Client: A proline in a loop, next to a glutamate, marks this site on a FeoA-like ferrous iron transporter protein from Pleurocapsales. The binder is a nanobody, and both chains are numbered sequentially.

Target: MLVQTNIKELSMGSVATVVGFDKVYGGYIGKLLAKGLTPGTTFTVLNLTLPGSEIAIMLPEKIVKLSKPEVDALCIEEIKEEEV

Starting nanobody: DVQLVESGGGLVQPGGSLRLSCAASGRTASIASAGWFRQAPGKEREFVVAITRSGETYDAVSLEGRFTISRDNAKNTVYLQINSLRPEDTAVYYCASVILRYSASTGQYVPRMYWGQGTLVTVSS

The two are predicted to dock like this:
Amino acid sequence: MLVQTNIKELSMGSVATVVGFDKVYGGYIGKLLAKGLTPGTTFTVLNLTLPGSEIAIMLPEKIVKLSKPEVDALCIEEIKEEEV
Amino acid sequence: DVQLVESGGGLVQPGGSLRLSCAASGRTASIASAGWFRQAPGKEREFVVAITRSGETYDAVSLEGRFTISRDNAKNTVYLQINSLRPEDTAVYYCASVILRYSASTGQYVPRMYWGQGTLVTVSS
Repeated sequence: MLVQTNIKELSMGSVATVVGFDKVYGGYIGKLLAKGLTPGTTFTVLNLTLPGSEIAIMLPEKIVKLSKPEVDALCIEEIKEEEV
Repeated sequence: DVQLVESGGGLVQPGGSLRLSCAASGRTASIASAGWFRQAPGKEREFVVAITRSGETYDAVSLEGRFTISRDNAKNTVYLQINSLRPEDTAVYYCASVILRYSASTGQYVPRMYWGQGTLVTVSS
């Protein structure tokens, strides 16, 4: 069973993959898809301190801001890299 | 193997400027998107600025536009121009890049996240 984490529990600079959506927030899934947040998409957390509890993330081709309900709708898995 | 190498850090006076570079090495690598983060002693890492593959930029509002990111795709290099340096800008600056790597096993380019080792910027009066 995959461990799912809210983006706000990550650090700035953390990398995660979209694993799905929380149906409790189903009205926001379409917005997330339009922003390119499909299952399997990898992103980097840029800024967790934006006004209104928004966050900024970096996808390979664009930077998007997520509102609080979009954050709550998004299920992710953190990718941890080993450093040499 | 892919590495990110930052350079350009050093000691600078308040009000001065620096240009940091972040070069990706590796024949099959290309930078898709990149950002700069910094960490002052005893503080958490904070976001500075990012740039997409298409050149769209996003910077931290608290830095008042003093930090400008740019890229040179022919050199696989991302730059950070830091202006009007203040003592509170003293930190280790890290380049972070999403690099598309070809995967022979899947036949697809796969994004991978890379961090540089950091370059120290010291602003002292």

Consultant: Every structure and binding effect here is computed rather than measured. Initially, the binder's CDR2 covers a hydrophobic patch around target Leu46, Met58 and Ile63, and its Arg53 forms a salt bridge with target Glu61.

Client: Is this binder improved by Y58D, in CDR2?

Consultant: It appears not; predicted binding holds level. Tyrosine lies against target Leu46, Ala56, Ile63 and Lys65, while aspartate only grazes Ile63. The contacts don't explain why that loss is tolerated.

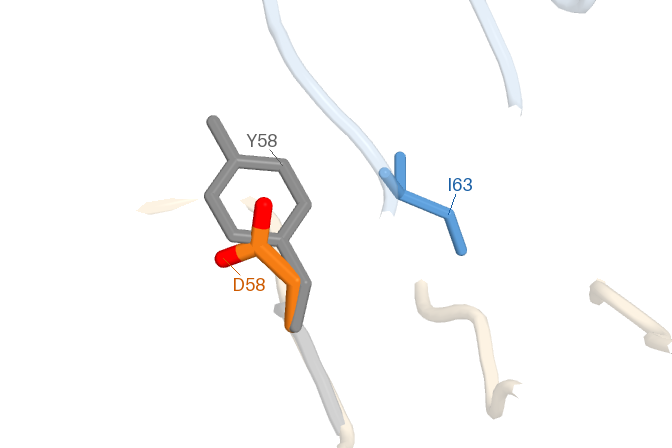
Y58D near target Ile63, with the old binder overlaid on the new pose, the old side chain gray, the new one orange and target residues blue. Here and below, any dashes link polar atoms that lie close in one sampled model; some don't hold up in repeat predictions, and the text doesn't count them.

Client: Is A32M, in CDR1, expected to enhance or reduce affinity?

Consultant: Expected to do neither. Methionine rests against target Pro60, which alanine only brushes, but that contact is apparently not enough.

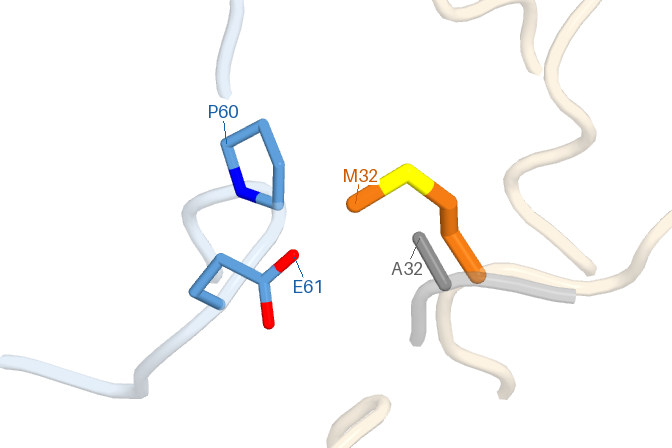
A32M beside target Pro60 and Glu61.

Client: Is S33K+Y58W better, worse or a tie?

Consultant: Far worse, by prediction. The binder can no longer be placed reliably. Its Ser33, in CDR1, normally sits against target Met58, so lysine may crowd that spot, though tryptophan could also contribute.

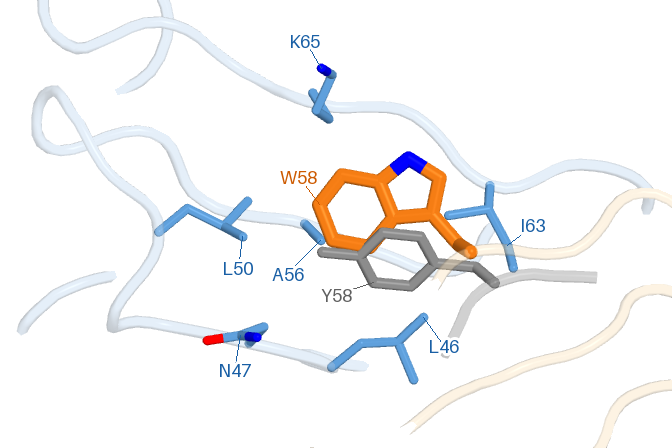
Y58W with target Leu46, Ala56, Ile63 and Lys65.

Client: Is binding preserved with P111A, in CDR3?

Consultant: Essentially preserved in the model. Proline meets target Thr42, alanine meets Pro60 instead, and binder Tyr58 gains a hydrogen bond to target Asn47. The starting design remains the running best.

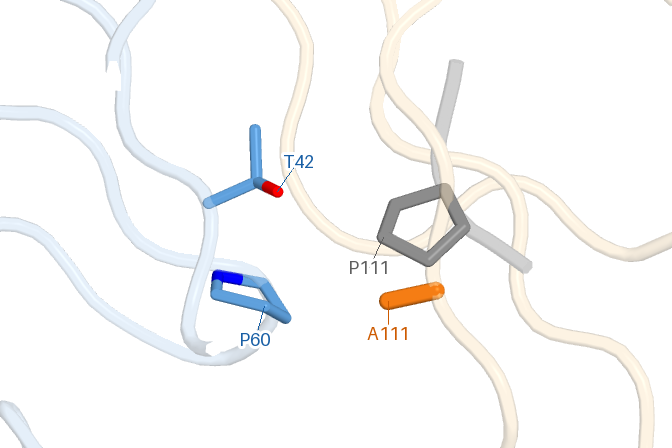
P111A with target Thr42 and Pro60.

Client: What's the likely effect of A32L+Y58F?

Consultant: A predicted gain, so this becomes the running best. Leucine settles against target Pro60, and phenylalanine trades target Leu46 for Leu50, keeping its other neighbours. As the binder repositions, its Arg53 lies less closely against target Glu61, but its Ser33 gains hydrogen bonds to the backbone of target Leu59 and Pro60. Those bonds may explain the gain; neither substitution can be credited alone.

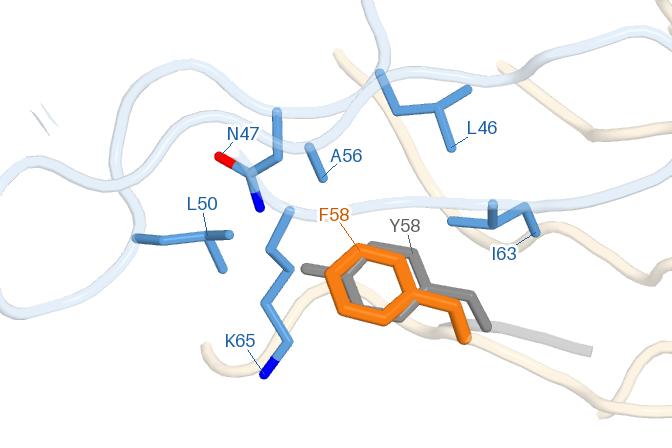
Y58F with target Leu46, Leu50, Ala56, Ile63 and Lys65.

Client: Should G35L+F58Y+A96V+P111F be considered a gain-of-binding candidate?

Consultant: No, it is predicted to lose binding. Leu35 in CDR1 reaches target Thr44 and Met58, Tyr58 swaps target Leu50 and Lys65 for Leu46 and Asn47, Val96 loses a faint touch on target Met58, and Phe111 leaves target Pro60 for Thr42. The binder moves, losing its Leu32 contact and two Ser33 hydrogen bonds, which plausibly outweighs the new contacts.

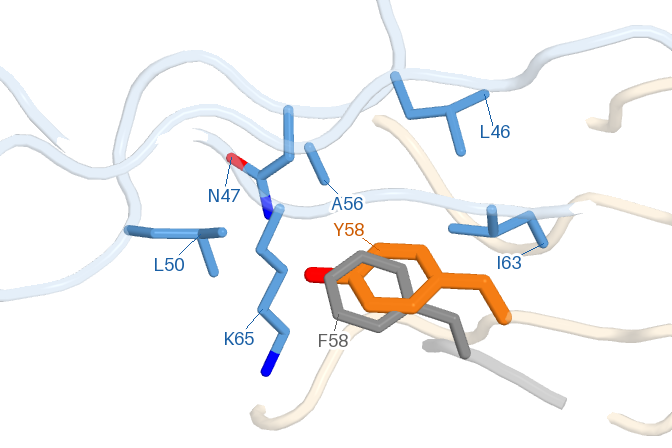
F58Y with target Leu46, Asn47, Leu50 and Ile63.

Client: Does L32A+S33Y+A34W+V98I improve the binder?

Consultant: It appears not; predicted binding falls sharply, with no dependable placement. In the running best, binder Leu32 and Val98 contact target Pro60, Ala34 skims target Met58, and Ser33 bonds to the target backbone. Two new aromatic rings may overcrowd this region.

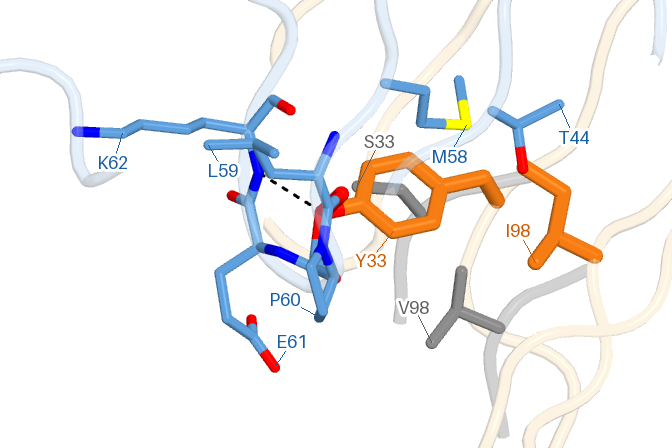
S33Y and V98I around target Met58, Leu59 and Pro60.

Client: Is S33H+T52W+M113R expected to enhance or reduce affinity?

Consultant: Expected to reduce it greatly, leaving the binding arrangement uncertain. Besides replacing Ser33, it puts a large ring where Thr52 meets target Lys62 and Ile63, and a charge where Met113 meets target Thr44 and Met58. Any of these could be responsible.

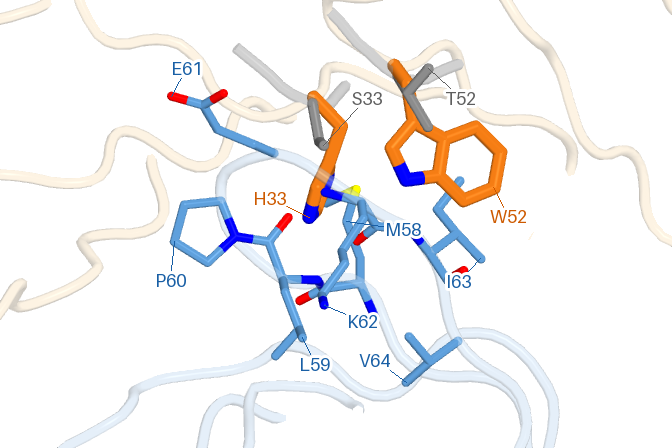
T52W and S33H, overlaid on the earlier pose, near target Met58, Pro60, Lys62 and Ile63.

Client: Better, worse or tie for M113V, in CDR3?

Consultant: Predicted better, and it becomes the running best. Methionine lies against target Thr44 and Met58, whereas valine meets Val15. A compact hydrophobic side chain may fit this strand surface more comfortably than a long, flexible one.

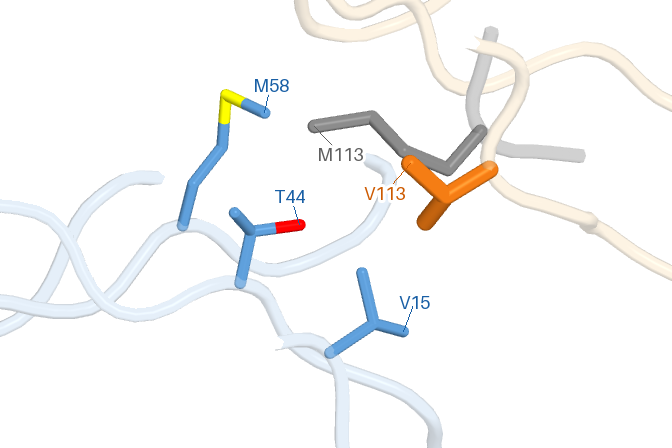
M113V with target Val15, Thr44 and Met58.

Client: Is binding preserved with S30I+T52S+V98S+R112G?

Consultant: Preserved and improved in the model, so all four carry forward. Binder positions 30 and 112 make no lasting contact either way, Ser98 keeps valine's contact with target Pro60, and Ser52 touches target Lys62 and Ile63 more lightly than threonine. Binder Ser33 now reaches target Glu61, Ala50 reaches target Ile63, and Arg53 adds a backbone hydrogen bond with target Glu61. Smaller side chains may allow closer seating, though none is tested alone.

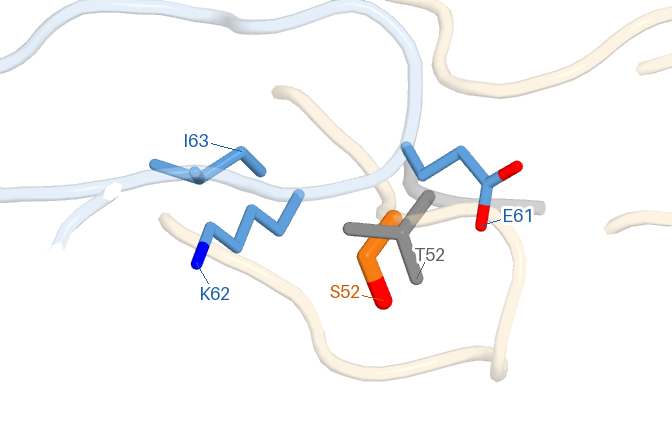
T52S beside target Glu61, Lys62 and Ile63.

Client: What's the likely effect of S54D+F58A, both in CDR2?

Consultant: Likely no real change in predicted binding. Position 54 stays clear of the target, and Ala58 keeps target Ile63 but loses Leu50 and Ala56. Binder Leu32 and Ser52 gain contact with target Glu61 and Lys62 respectively. As with aspartate earlier, the ring at 58 seems dispensable.

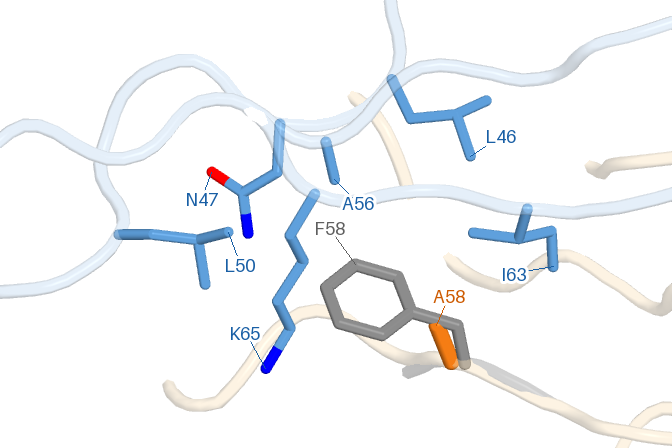
F58A with target Leu50, Ala56 and Ile63.

Client: Does S33K+V113S count as a gain-of-binding candidate?

Consultant: No, the predicted loss is large, and no trustworthy arrangement emerges. Lysine removes the hydroxyl that bonds to the target backbone, and serine replaces the hydrophobic partner of target Val15. Both Lys33 candidates fare badly, which casts suspicion on lysine.

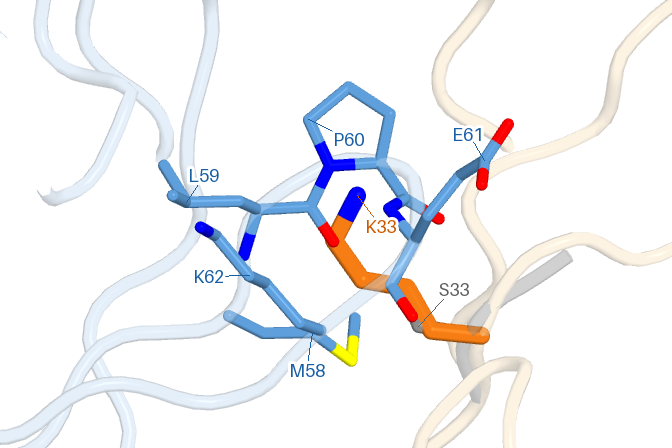
S33K, overlaid on the earlier pose, near target Met58, Leu59, Pro60 and Glu61.

Client: Is the binder improved by T28G+A104D?

Consultant: It appears not; the prediction is about the same. Neither position, in CDR1 and CDR3 respectively, engages the target before or after, and the running best stands.

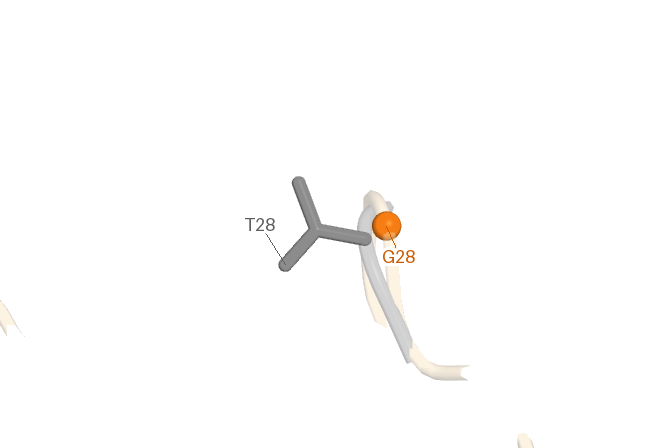
T28G, with no target residue close enough to draw.

Client: Is L32W+L100R+P111T expected to enhance or reduce affinity?

Consultant: Expected to enhance it, giving a new running best. Tryptophan spans target Pro60 and Glu61, where leucine covers only Pro60. Thr111 retains proline's contact with target Pro60, and position 100 stays off the interface. Aromatic rings pair well with proline, so tryptophan is a plausible but unisolated cause.

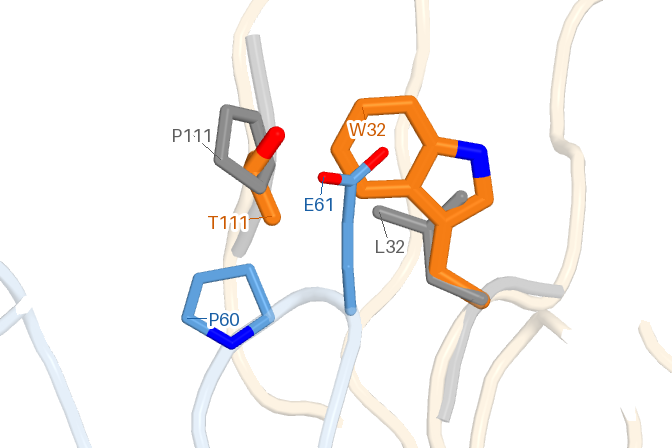
L32W and P111T beside target Pro60 and Glu61.

Client: How would you tag S33G+S54F+E56D: better, worse or tie?

Consultant: Far worse, as modelled. Gly33 keeps the backbone-to-backbone bond with target Pro60 but loses serine's other hydrogen bonds and its contacts with target Met58 and Glu61. Phe54 leans more fully on target Glu61, Asp56 grazes target Ile63 as glutamate does, and Ala50 loses Ile63. Glycine cannot crowd anything, which suggests the serine hydroxyl itself matters.

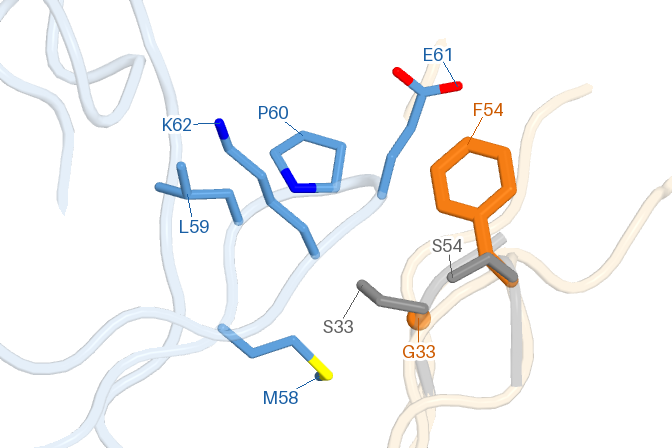
S33G and S54F near target Met58, Leu59, Pro60 and Glu61.

Client: Is binding preserved with W32M+G35I+S98A+V113Y?

Consultant: No, predicted binding is reduced. Tyr113 spreads beyond target Val15, hydrogen bonding to Thr42 and Phe43, and Ile35 reaches target Leu46, Met58 and Ile63. Met32 and Ala98 keep target Pro60, but Met32 gives up Glu61. The binder shifts, separating its Ser33 from target Met58 and breaking its Arg45 hydrogen bond to target Met12. The added bulk may displace more useful contacts.

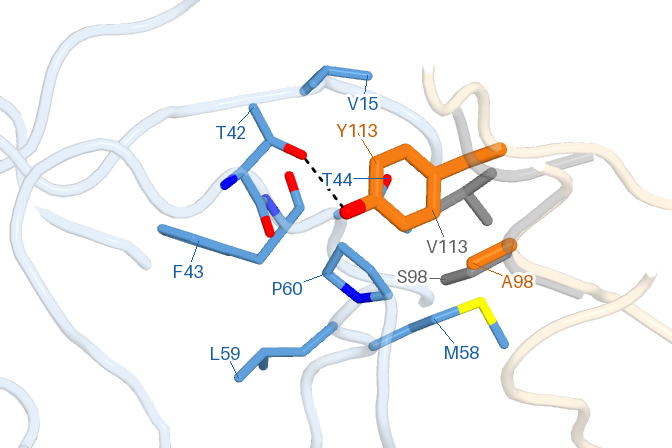
V113Y and S98A near target Val15, Thr42, Phe43 and Pro60, with the old binder overlaid on the new pose.

Client: What's the likely effect of A50E+R53N+E56I, all in CDR2?

Consultant: A large predicted loss, with no reliable docking. Glu50 puts a charge where alanine meets target Leu46 and Ile63, and Asn53 cannot form arginine's salt bridge with target Glu61. Either seems a likelier cause than position 56, which only skims target Ile63.

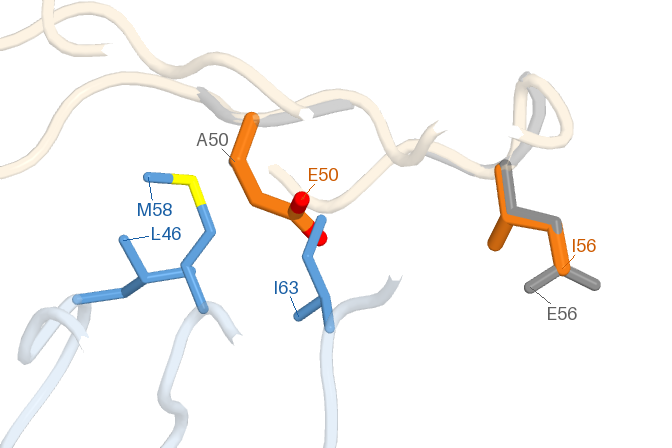
A50E and E56I, overlaid on the earlier pose, near target Leu46, Met58 and Ile63.

Client: Which design comes out best overall?

Consultant: The one combining S30I+A32W+T52S+Y58F+V98S+L100R+P111T+R112G+M113V. It is predicted to bind far better than the start, with a confidently modelled interface.

Final nanobody: DVQLVESGGGLVQPGGSLRLSCAASGRTAIIWSAGWFRQAPGKEREFVVAISRSGETFDAVSLEGRFTISRDNAKNTVYLQINSLRPEDTAVYYCASSIRRYSASTGQYVTGVYWGQGTLVTVSS

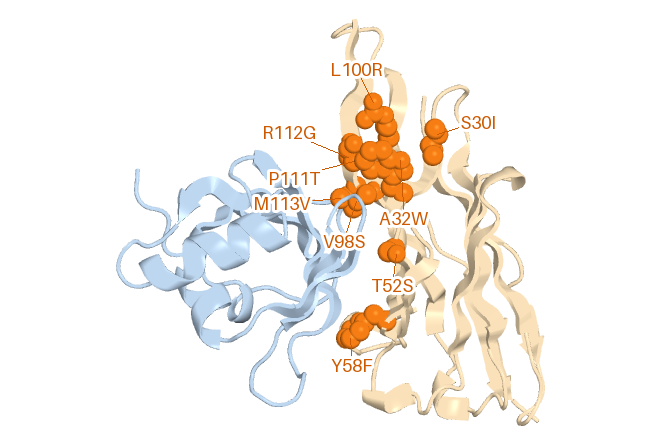
The final complex, with the target pale blue, the binder pale orange and side chains that differ from the start as orange spheres.

Client: What does this target want from a binder?

Consultant: The predictions favor a close grip on the target's Pro60 and Glu61 loop: serine at binder 33 bonding to its backbone, tryptophan at 32 covering it, and arginine at 53 pairing with Glu61. They favor small residues at binder 50, 52 and 98, and valine at 113 against target Val15. Phe58 suits the target's hydrophobic patch, though that position is tolerant. Framework residues Phe37, Arg45, Phe47 and Trp115, never varied, complete the interface around target Met12, Gly13, Leu46 and Glu81.

Above all, they argue against replacing Ser33, since every candidate doing so fares far worse, though always alongside other substitutions. More tentatively, avoid charge at binder 50, losing Arg53, and bulk at 35 or 113 that adds contacts but may unseat the binder.